# Antibody mutations at a mixed polar and hydrophobic site on a nucleotidyl transferase

The site on this bacterial polymerase nucleotidyl transferase domain-containing protein sets exposed hydrophobic side chains beside acidic and basic ones. An antibody Fv has to cover the nonpolar surface while accommodating the charges and backbone groups around it.

Target sequence: MTPELARYLEEALGRLRAALDLEAIYLFGSHARGTADRRSDLDLLVVARTPLPPLERIGLVLELLQDAPLPVEAIVLTPEEFQERRDLPFLQGVLREAKPIYERGKAPT

Starting Fv: VH: QVQLVQSGAEVKKPGASVKVSCKAFGYTFTDQSMHWVRQAPGQGLEWVGWIRWEDGKTNYAQKFQGRVTMTRDTSISTAYMELSRLRSDDTAVYYCARPDDDNPWVFIWGQGTMVTVSS VL: DIQMTQSPSSVSASVGDRVTIACRASESVIFAVNWYQQRPGKAPQLLIYAASNLHSGVPSRFSGSGSGTDFTLTINSLQPEDFATYYCQQDFSLPLTFGGGTKLEIK

The two are predicted to dock like this:
């Protein structure tokens, strides 16, 4: 992960925490694996308490991050959805490679 | 590596119940869920539900609510699916499936259990 | 529930042909789509997971692509063992849902 992307993610975290009742944010995909190239998307899993329907959640996150230096892909789940779905192969695969950017009640790394 | 072995074929009359078992081999107990999927003859695949291994919490497809019960016995690494008030359109092969521990993107499937419901 | 609409329902092809099978989700599943091959009397066997990743041991003539709602399985240079039924499946949310299947038959 480039220093520019790391600095952007710190700013993005601030915006997301201000706009959402966040439980966690994870980086996944090629940037989490360390295999990203110049064309790689920024893949984020956002866990947040929200009354918004799924499409509106994604729209809000992408709007807040519209200035990202590369395309953003976002999964946005409520804590309840996250717990219900974490046993599914898709989310298990995401979580296996995921790196936490933020977790409620835990110190940042 | 992990192998799922299901109980044998069953023939039932309408109105009866059936209980299919699925035993895991070659692996110690984990937090992974067990899913059940069925396939009627000549038809596609249909998800029935899942049971979370660690706490026994279940989620059933709406079509089966009130007729299906999933349980597990962690001491013998075995999951069960019971379907009650059987109808002829419940005739199908019933599969158990779970995520692989080494590559959770991948389901490991049992061999299937044929359940035939006929008068 | 997320519905998976698979097309075509059947295709007739010859050894050596290229075949493309489409799958459309009723709402975004991001890339949470798997592709299965099923031979008669056997459990489904995984070909592709997470839209585009080839499962271990699957020949490289199989490939998957797509994201969001539109997904494709491609088989380049068909072999005799490829004549089977193919299913797409989403595992983004519950209930898990499958496409209706595509039967690939020898011409």
């Amino acid at each position: 992960m480039t220093p520019e992307l790391a600095r952007y993610l710190e700013e993005a975290l601030g915006r997301l925490r201000a706009a959402l009742d966040l439980e966690a944010i994870y980086l996944f995909g090629s940037h989490a694996r360390g295999t990203a190239d110049r064309r790689s998307d920024l893949d984020l899993l956002v866990v947040a308490r929200t009354p918004l329907p799924p499409l509106e959640r994604i729209g809000l996150v992408l709007e807040l991050l519209q200035d990202a230096p590369l395309p953003v892909e976002a999964i946005v789940l409520t804590p309840e959805e996250f717990q219900e779905r974490r046993d599914l192969p898709f989310l298990q695969g995401v979580l296996r490679e995921a790196k936490p950017i933020y977790e409620r009640g835990k110190a940042p790394t | 590596q992990v192998q799922l072995v299901q109980s044998g074929a069953e023939v039932k009359k309408p109105g009866a119940s059936v209980k299919v078992s699925c035993k895991a081999f070659g692996y110690t107990f984990t937090d992974q869920s067990m899913h059940w999927v069925r396939q009627a003859p000549g038809q596609g695949l249909e998800w029935v539900g899942w049971i979370r291994w660690e706490d026994g919490k279940t989620n059933y497809a709406q079509k089966f609510q009130g007729r299906v019960t999933m349980t597990r016995d962690t001491s013998i690494s075995t999951a069960y699916m019971e379907l009650s008030r059987l109808r002829s359109d419940d005739t199908a092969v019933y599969y158990c499936a779970r995520p692989d521990d080494d590559n959770p993107w991948v389901f490991i499937w049992g061999q299937g259990t044929m359940v035939t419901v006929s008068s | 529930d997320i519905q998976m609409t698979q097309s075509p329902s059947s295709v007739s092809a010859s050894v050596g042909d290229r075949v493309t099978i489409a799958c459309r989700a009723s709402e975004s599943v991001i890339f949470a789509v798997n592709w299965y091959q099923q031979r008669p009397g056997k459990a489904p066997q995984l070909l592709i997971y997470a839209a585009s990743n080839l499962h271990s041991g699957v020949p490289s003539r199989f490939s998957g692509s797509g994201s969001g709602t539109d997904f494709t399985l491609t088989i380049n240079s068909l072999q005799p063992e490829d004549f089977a039924t193919y299913y797409c499946q989403q595992d983004f949310s519950l209930p898990l849902t499958f496409g209706g299947g595509t039967k690939l038959e020898i011409k």

All structures are modelled, and whether a mutation strengthens, weakens or preserves binding is computed rather than measured. Numbering is sequential along each chain. Antibody residues are marked VH or VL, and unmarked residues belong to the target. Each design is compared with its parent sequence, the best one so far.

## Around Arg85, Asp87 and Leu88

The first design is VH D31K/VL S93Q. VH Asp31 in CDR-H1 grazes Asp87, and VL Ser93 in CDR-L3 rests against Arg85. It ranks about the same, so the parent sequence stays. The lysine finds no steady partner, while the glutamine hydrogen-bonds to Arg85, with no net benefit from the pair.

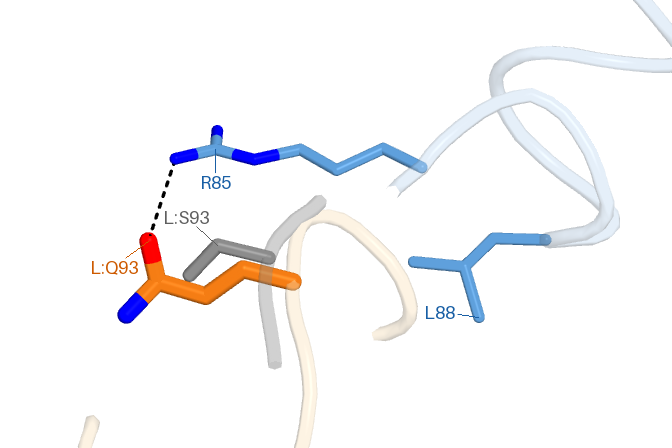
VL S93Q near target Arg85 and Leu88, with the old side chain gray, the new one orange and target residues blue. Each close-up shows one of several predicted models, with close polar atoms joined by dashes; the text follows the consensus of the predictions, so the two can differ.

In VH W50H/VL F92D, the tryptophan being replaced lightly touches Glu84 and Asp87, and the phenylalanine lies against Ile75 and Phe90. The design ranks worse and yields no reliable pose. A carboxylate on that hydrophobic patch is a plausible cost, though the histidine may contribute.

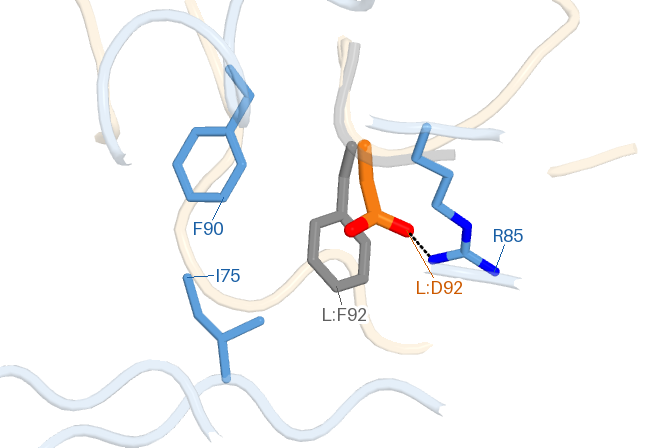
VL F92D beside target Ile75, Arg85 and Phe90.

VH S33A removes the hydroxyl from a CDR-H1 serine that just reaches Asp87. It ranks worse. The complex cannot be modelled with confidence, so contacts offer no explanation.

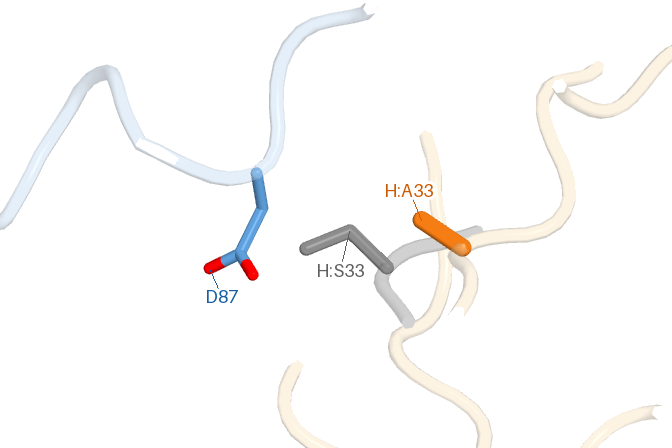
VH S33A next to target Asp87.

VH S33G/VL F92I removes that same side chain beside Asp87 and swaps the ring on Ile75 and Phe90 for a branched aliphatic group. This pair ranks far worse, with no dependable pose. Glycine may loosen CDR-H1, and isoleucine may fit the patch less well than a flat ring.

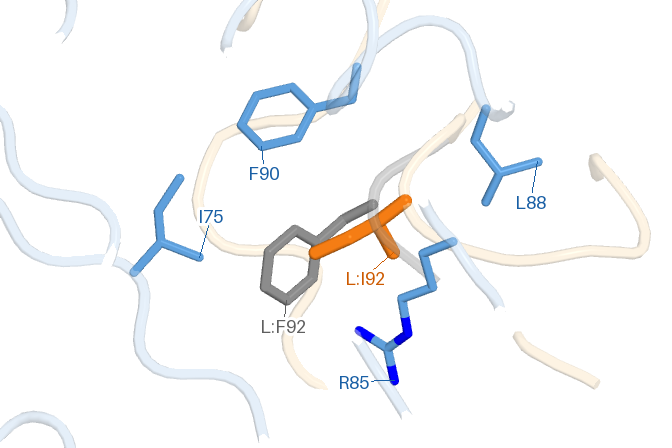
VL F92I among target Ile75, Arg85, Leu88 and Phe90.

Next comes VH R52G/VL A32G. VH Arg52 in CDR-H2 forms a salt bridge with Asp87 and a hydrogen bond to the Gln83 backbone, while VL Ala32 in CDR-L1 sits against Phe90. The result ranks far worse. Its placement is uncertain, but glycines cannot supply those side-chain contacts and may make both loops more mobile.

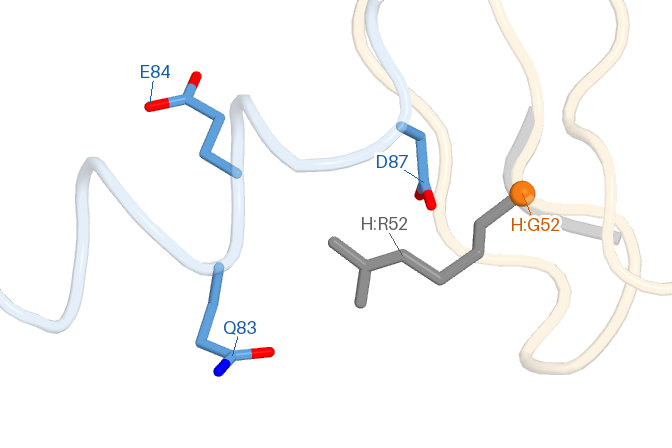
VH R52G, laid onto the parent's pose, with target Gln83, Glu84 and Asp87.

VL A32S/L96Y adds a hydroxyl to the alanine on Phe90 and enlarges the CDR-L3 leucine that meets Leu88. It ranks far worse, again without a trustworthy pose. Polarity beside Phe90 or crowding at Leu88 could be responsible.

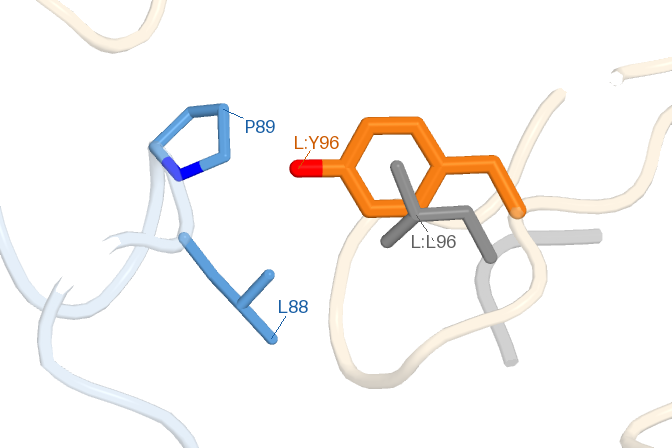
VL L96Y near target Leu88 and Pro89.

VH S33A/VL L94T revisits the serine beside Asp87 and changes a CDR-L3 leucine lying across Glu84 and Leu88. The design ranks better and becomes the parent sequence. VL Thr94 hydrogen-bonds to Glu84 and still contacts Leu88, while VH Ala33 only brushes Asp87. Since VH S33A alone ranks worse, the gain points to threonine, at least in this background. Its hydroxyl and methyl groups probably suit the boundary between an acid and a hydrophobic side chain.

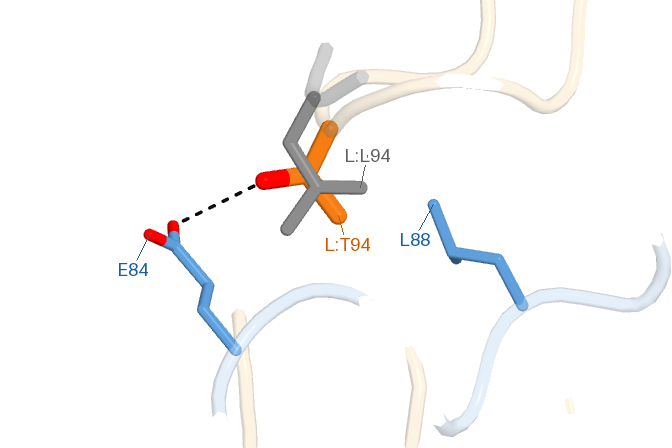
VL L94T with target Glu84 and Leu88.

## The flanks at Arg96, Asp87 and Ile75

VH F29R/R52F replaces a CDR-H1 phenylalanine that now lies against Arg96, along with the arginine paired with Asp87. It ranks worse. VH Arg29 brings a positive charge close to Arg96, and VH Phe52 touches Asp87 without a salt bridge. These electrostatic costs seem to outweigh new contacts from VH Pro104 to Gly93 and from VH Trp105 to the backbone of Pro89 and Phe90.

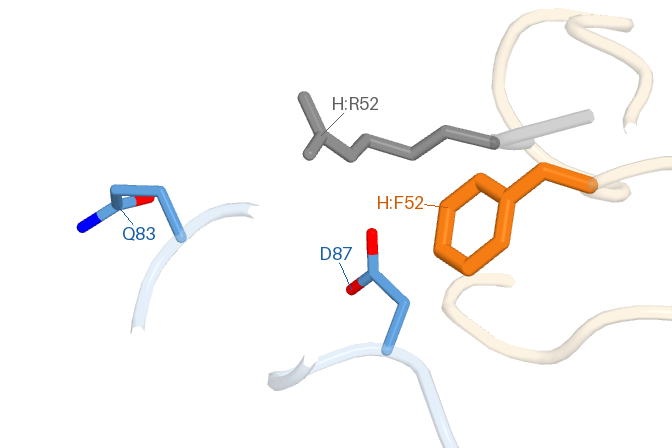
VH R52F beside target Gln83 and Asp87.

VL I30Q alters a CDR-L1 isoleucine resting on Ile75, in a target strand. This single mutation ranks better and is carried forward. Glutamine keeps the Ile75 contact and hydrogen-bonds to the Ala74 backbone, and VH Pro104 also reaches Gly93. The glutamine's methylenes likely preserve packing while its amide satisfies an accessible backbone group.

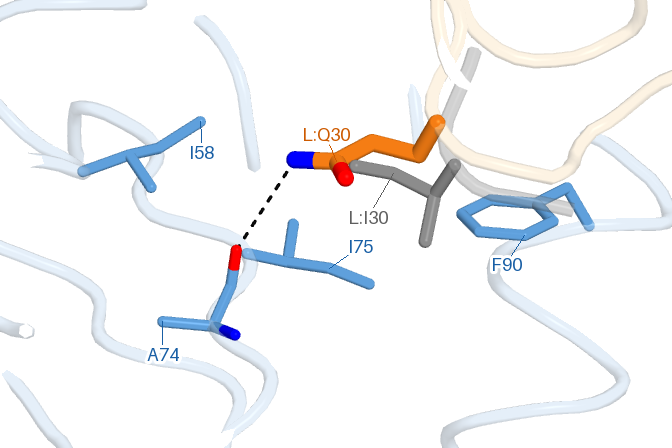
VL I30Q with target Ile58, Ala74, Ile75 and Phe90.

## The helical face around Phe90 and its acidic border

In VH Q32H/VL D91T, the original glutamine skims Gln92 and Arg96. The aspartate, in CDR-L3, lies against Pro89 and Phe90 and hydrogen-bonds to the Phe90 backbone. The design ranks far worse, and no reliable pose emerges. Threonine may fit this central position poorly, but its effect cannot be separated from the histidine's.

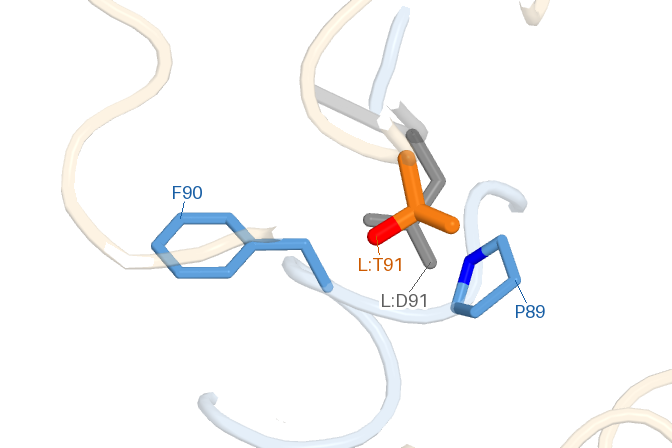
VL D91T next to target Pro89 and Phe90.

VH D102P/VL F92L changes a CDR-H3 aspartate in marginal contact with Arg96 and the phenylalanine on Phe90. It ranks far worse. Both replacements keep those partners, but VH Pro99 loses contact with Pro89. The added proline may distort CDR-H3, and leucine may be a poor substitute for an aromatic ring.

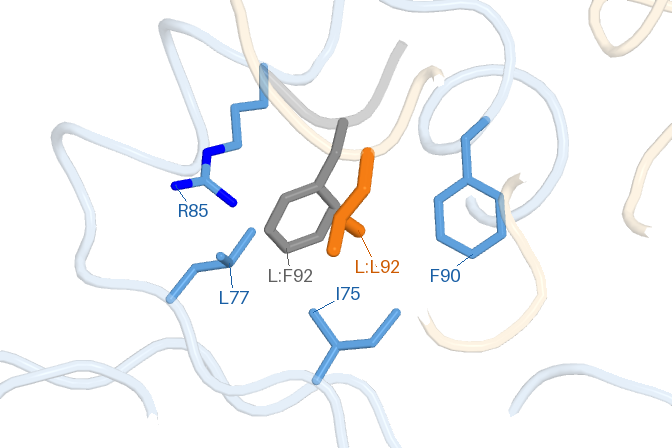
VL F92L among target Ile75, Leu77, Arg85 and Phe90.

VH R52K/VL T94A alters the residues that form the salt bridge to Asp87 and a hydrogen bond to Glu84. The pair ranks worse. Lysine keeps the salt bridge, whereas alanine touches Leu88 but cannot bond to Glu84. VH His35 trades its bond to the Asp87 backbone for contact with Pro89, VL Ser93 leaves Arg85, and VL Leu96 leaves Leu88. Conserving charge is apparently not enough to preserve this network.

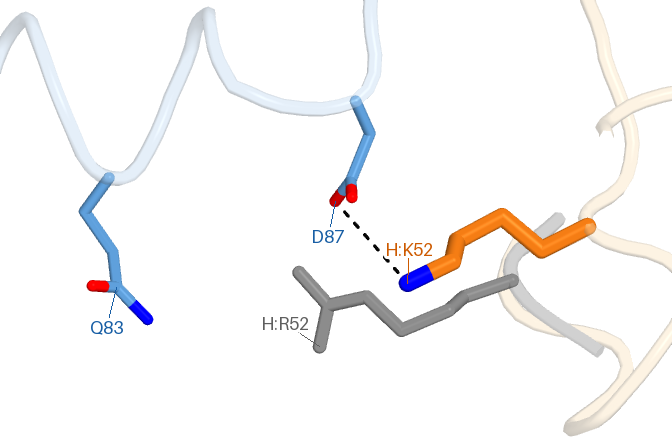
VH R52K near target Gln83 and Asp87.

With VH W105H/VL F92I, the mutations fall on a CDR-H3 tryptophan spanning Phe90, Gly93 and Val94, and on the phenylalanine against Phe90. This design ranks far worse. Both new residues touch Phe90 and histidine still meets Gly93, but the Val94 contact is gone. So are the hydrogen bonds from VH His35 and VL Gln30 to the target backbone, and the contact of VH Pro99 with Pro89. Smaller side chains may seat the whole Fv less well.

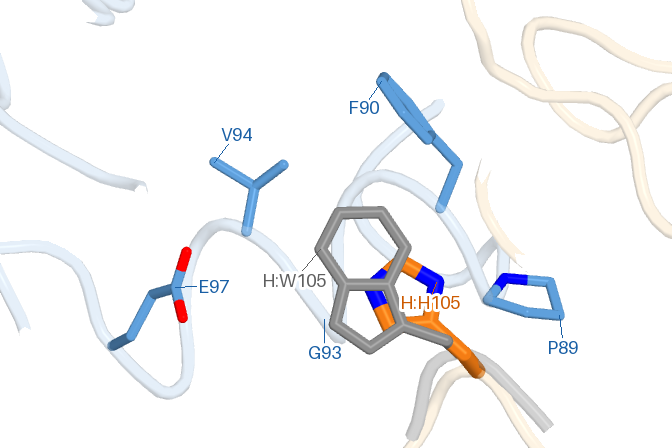
VH W105H with target Pro89, Phe90, Gly93, Val94 and Glu97.

VH P104N/VL T94V replaces the proline lying along Gln92, Gly93 and Arg96, and the threonine bonded to Glu84. It ranks far worse. Asparagine retains only Gln92, and valine touches Glu84 and Leu88 without a hydrogen bond. Reduced helix coverage and the missing hydroxyl are both plausible causes.

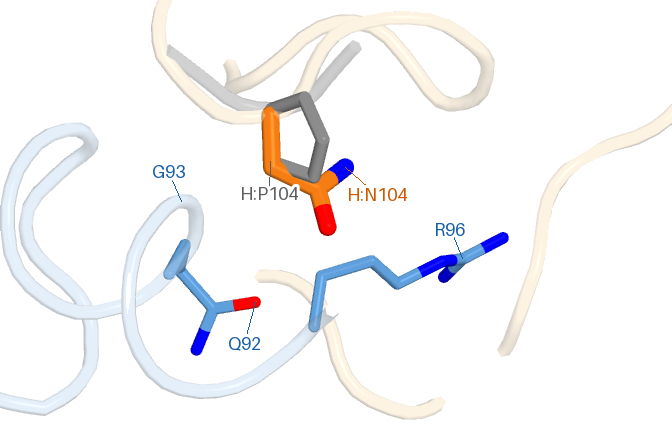
VH P104N beside target Gln92, Gly93 and Arg96.

VH P104V/VL F92M puts nonpolar replacements at that same proline and at the ring on Phe90. The outcome is a far worse rank. Valine misses Gly93, while methionine stays on Phe90. VH Trp105 gains a hydrogen bond to the Pro89 backbone, and VH His35 loses its bond to Asp87. Shape and rigidity seem to matter beyond hydrophobicity.

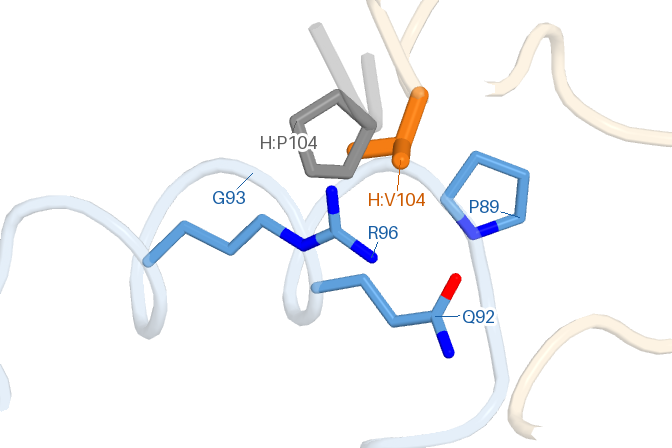
VH P104V near target Pro89, Gln92, Gly93 and Arg96.

## The stretch from Arg85 to Pro89

VH W50E/D102W exchanges a tryptophan now resting on Asp87 and the aspartate at the fringe of Arg96. It ranks far worse. The backbone of VH Trp102 hydrogen-bonds to Arg96, but VH Glu50 puts a negative charge near Asp87, and the VH His35 bond disappears. Repulsion is a likely contributor.

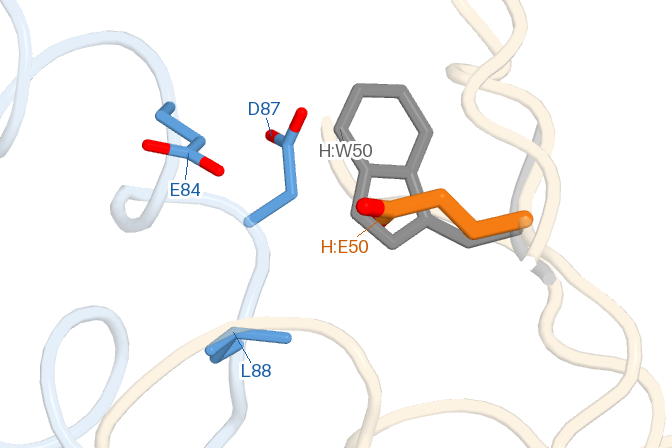
VH W50E with target Glu84, Asp87 and Leu88.

VH P99I/VL L96V changes a CDR-H3 proline touching Pro89 and the leucine touching Leu88. The design ranks better, and both mutations enter the parent sequence. VH Ile99 covers Leu88, Pro89 and Gln92, while VL Val96 draws back to the edge of Leu88 and VL Asp91 loses its bond to the Phe90 backbone. Broader packing by isoleucine may offset those losses, though neither mutation is tested alone.

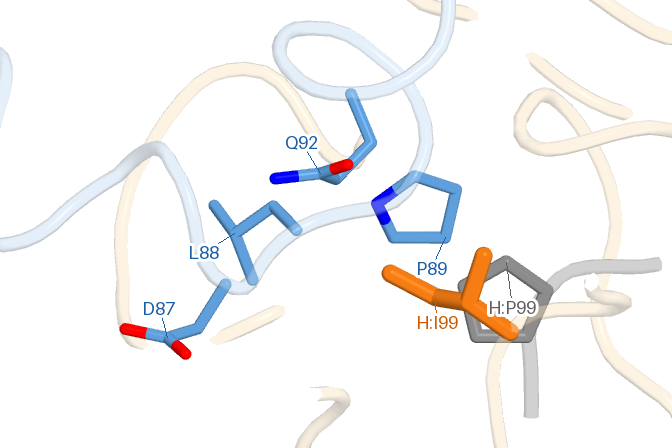
VH P99I among target Asp87, Leu88, Pro89 and Gln92.

VH H35I/VL S93H replaces the CDR-H1 histidine bonded to the Asp87 backbone and the serine against Arg85. It ranks far worse. VH Ile35 has no stable target contact, while VL His93 stays on Arg85. VL Thr94 still touches Glu84 but loses its hydrogen bond and its Leu88 contact. The lost polar pairings probably cost more than is recovered as VL Asp91 regains its bond and VL Val96 closes on Leu88.

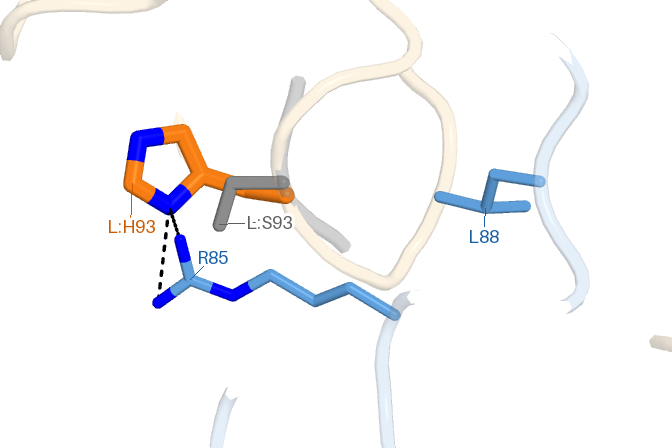
VL S93H beside target Arg85 and Leu88.

## The whole interface

The best design combines VH S33A/P99I with VL I30Q/L94T/L96V. It ranks far better than the start, and its interface is predicted with confidence.

Final Fv: VH: QVQLVQSGAEVKKPGASVKVSCKAFGYTFTDQAMHWVRQAPGQGLEWVGWIRWEDGKTNYAQKFQGRVTMTRDTSISTAYMELSRLRSDDTAVYYCARIDDDNPWVFIWGQGTMVTVSS VL: DIQMTQSPSSVSASVGDRVTIACRASESVQFAVNWYQQRPGKAPQLLIYAASNLHSGVPSRFSGSGSGTDFTLTINSLQPEDFATYYCQQDFSTPVTFGGGTKLEIK

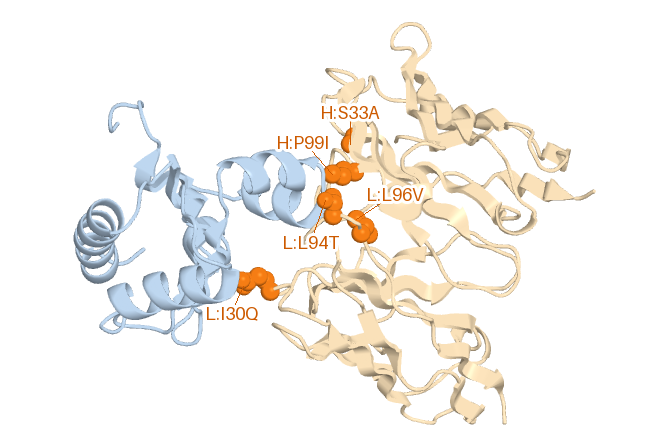
The final complex, with the target pale blue, the Fv pale orange and side chains that differ from the start as orange spheres.

The predictions favor a closely fitted, largely nonpolar cover over Leu88, Pro89 and Phe90. Aromatic VH Trp105, VH Phe107, VL Phe31 and VL Phe92 provide it, together with aliphatic VH Ile99 and small VL Ala32. VL Asp91 sits within this cover, and rigid VH Pro104 follows the adjoining helix.

Around it, they favor matched polar partners: VH Arg52 for the charge of Asp87, VH His35 for its backbone, VH Asn59 and VL Thr94 for Glu84, and VL Gln30 for the Ala74 backbone. The best-supported gains come from side chains that add a hydrogen bond while keeping their packing.

The predictions disfavor like charges near Asp87 or Arg96, glycine at contact positions, and smaller or non-aromatic replacements for the rings around Phe90. Because these warnings come from paired mutations, the cost at any one position remains an inference.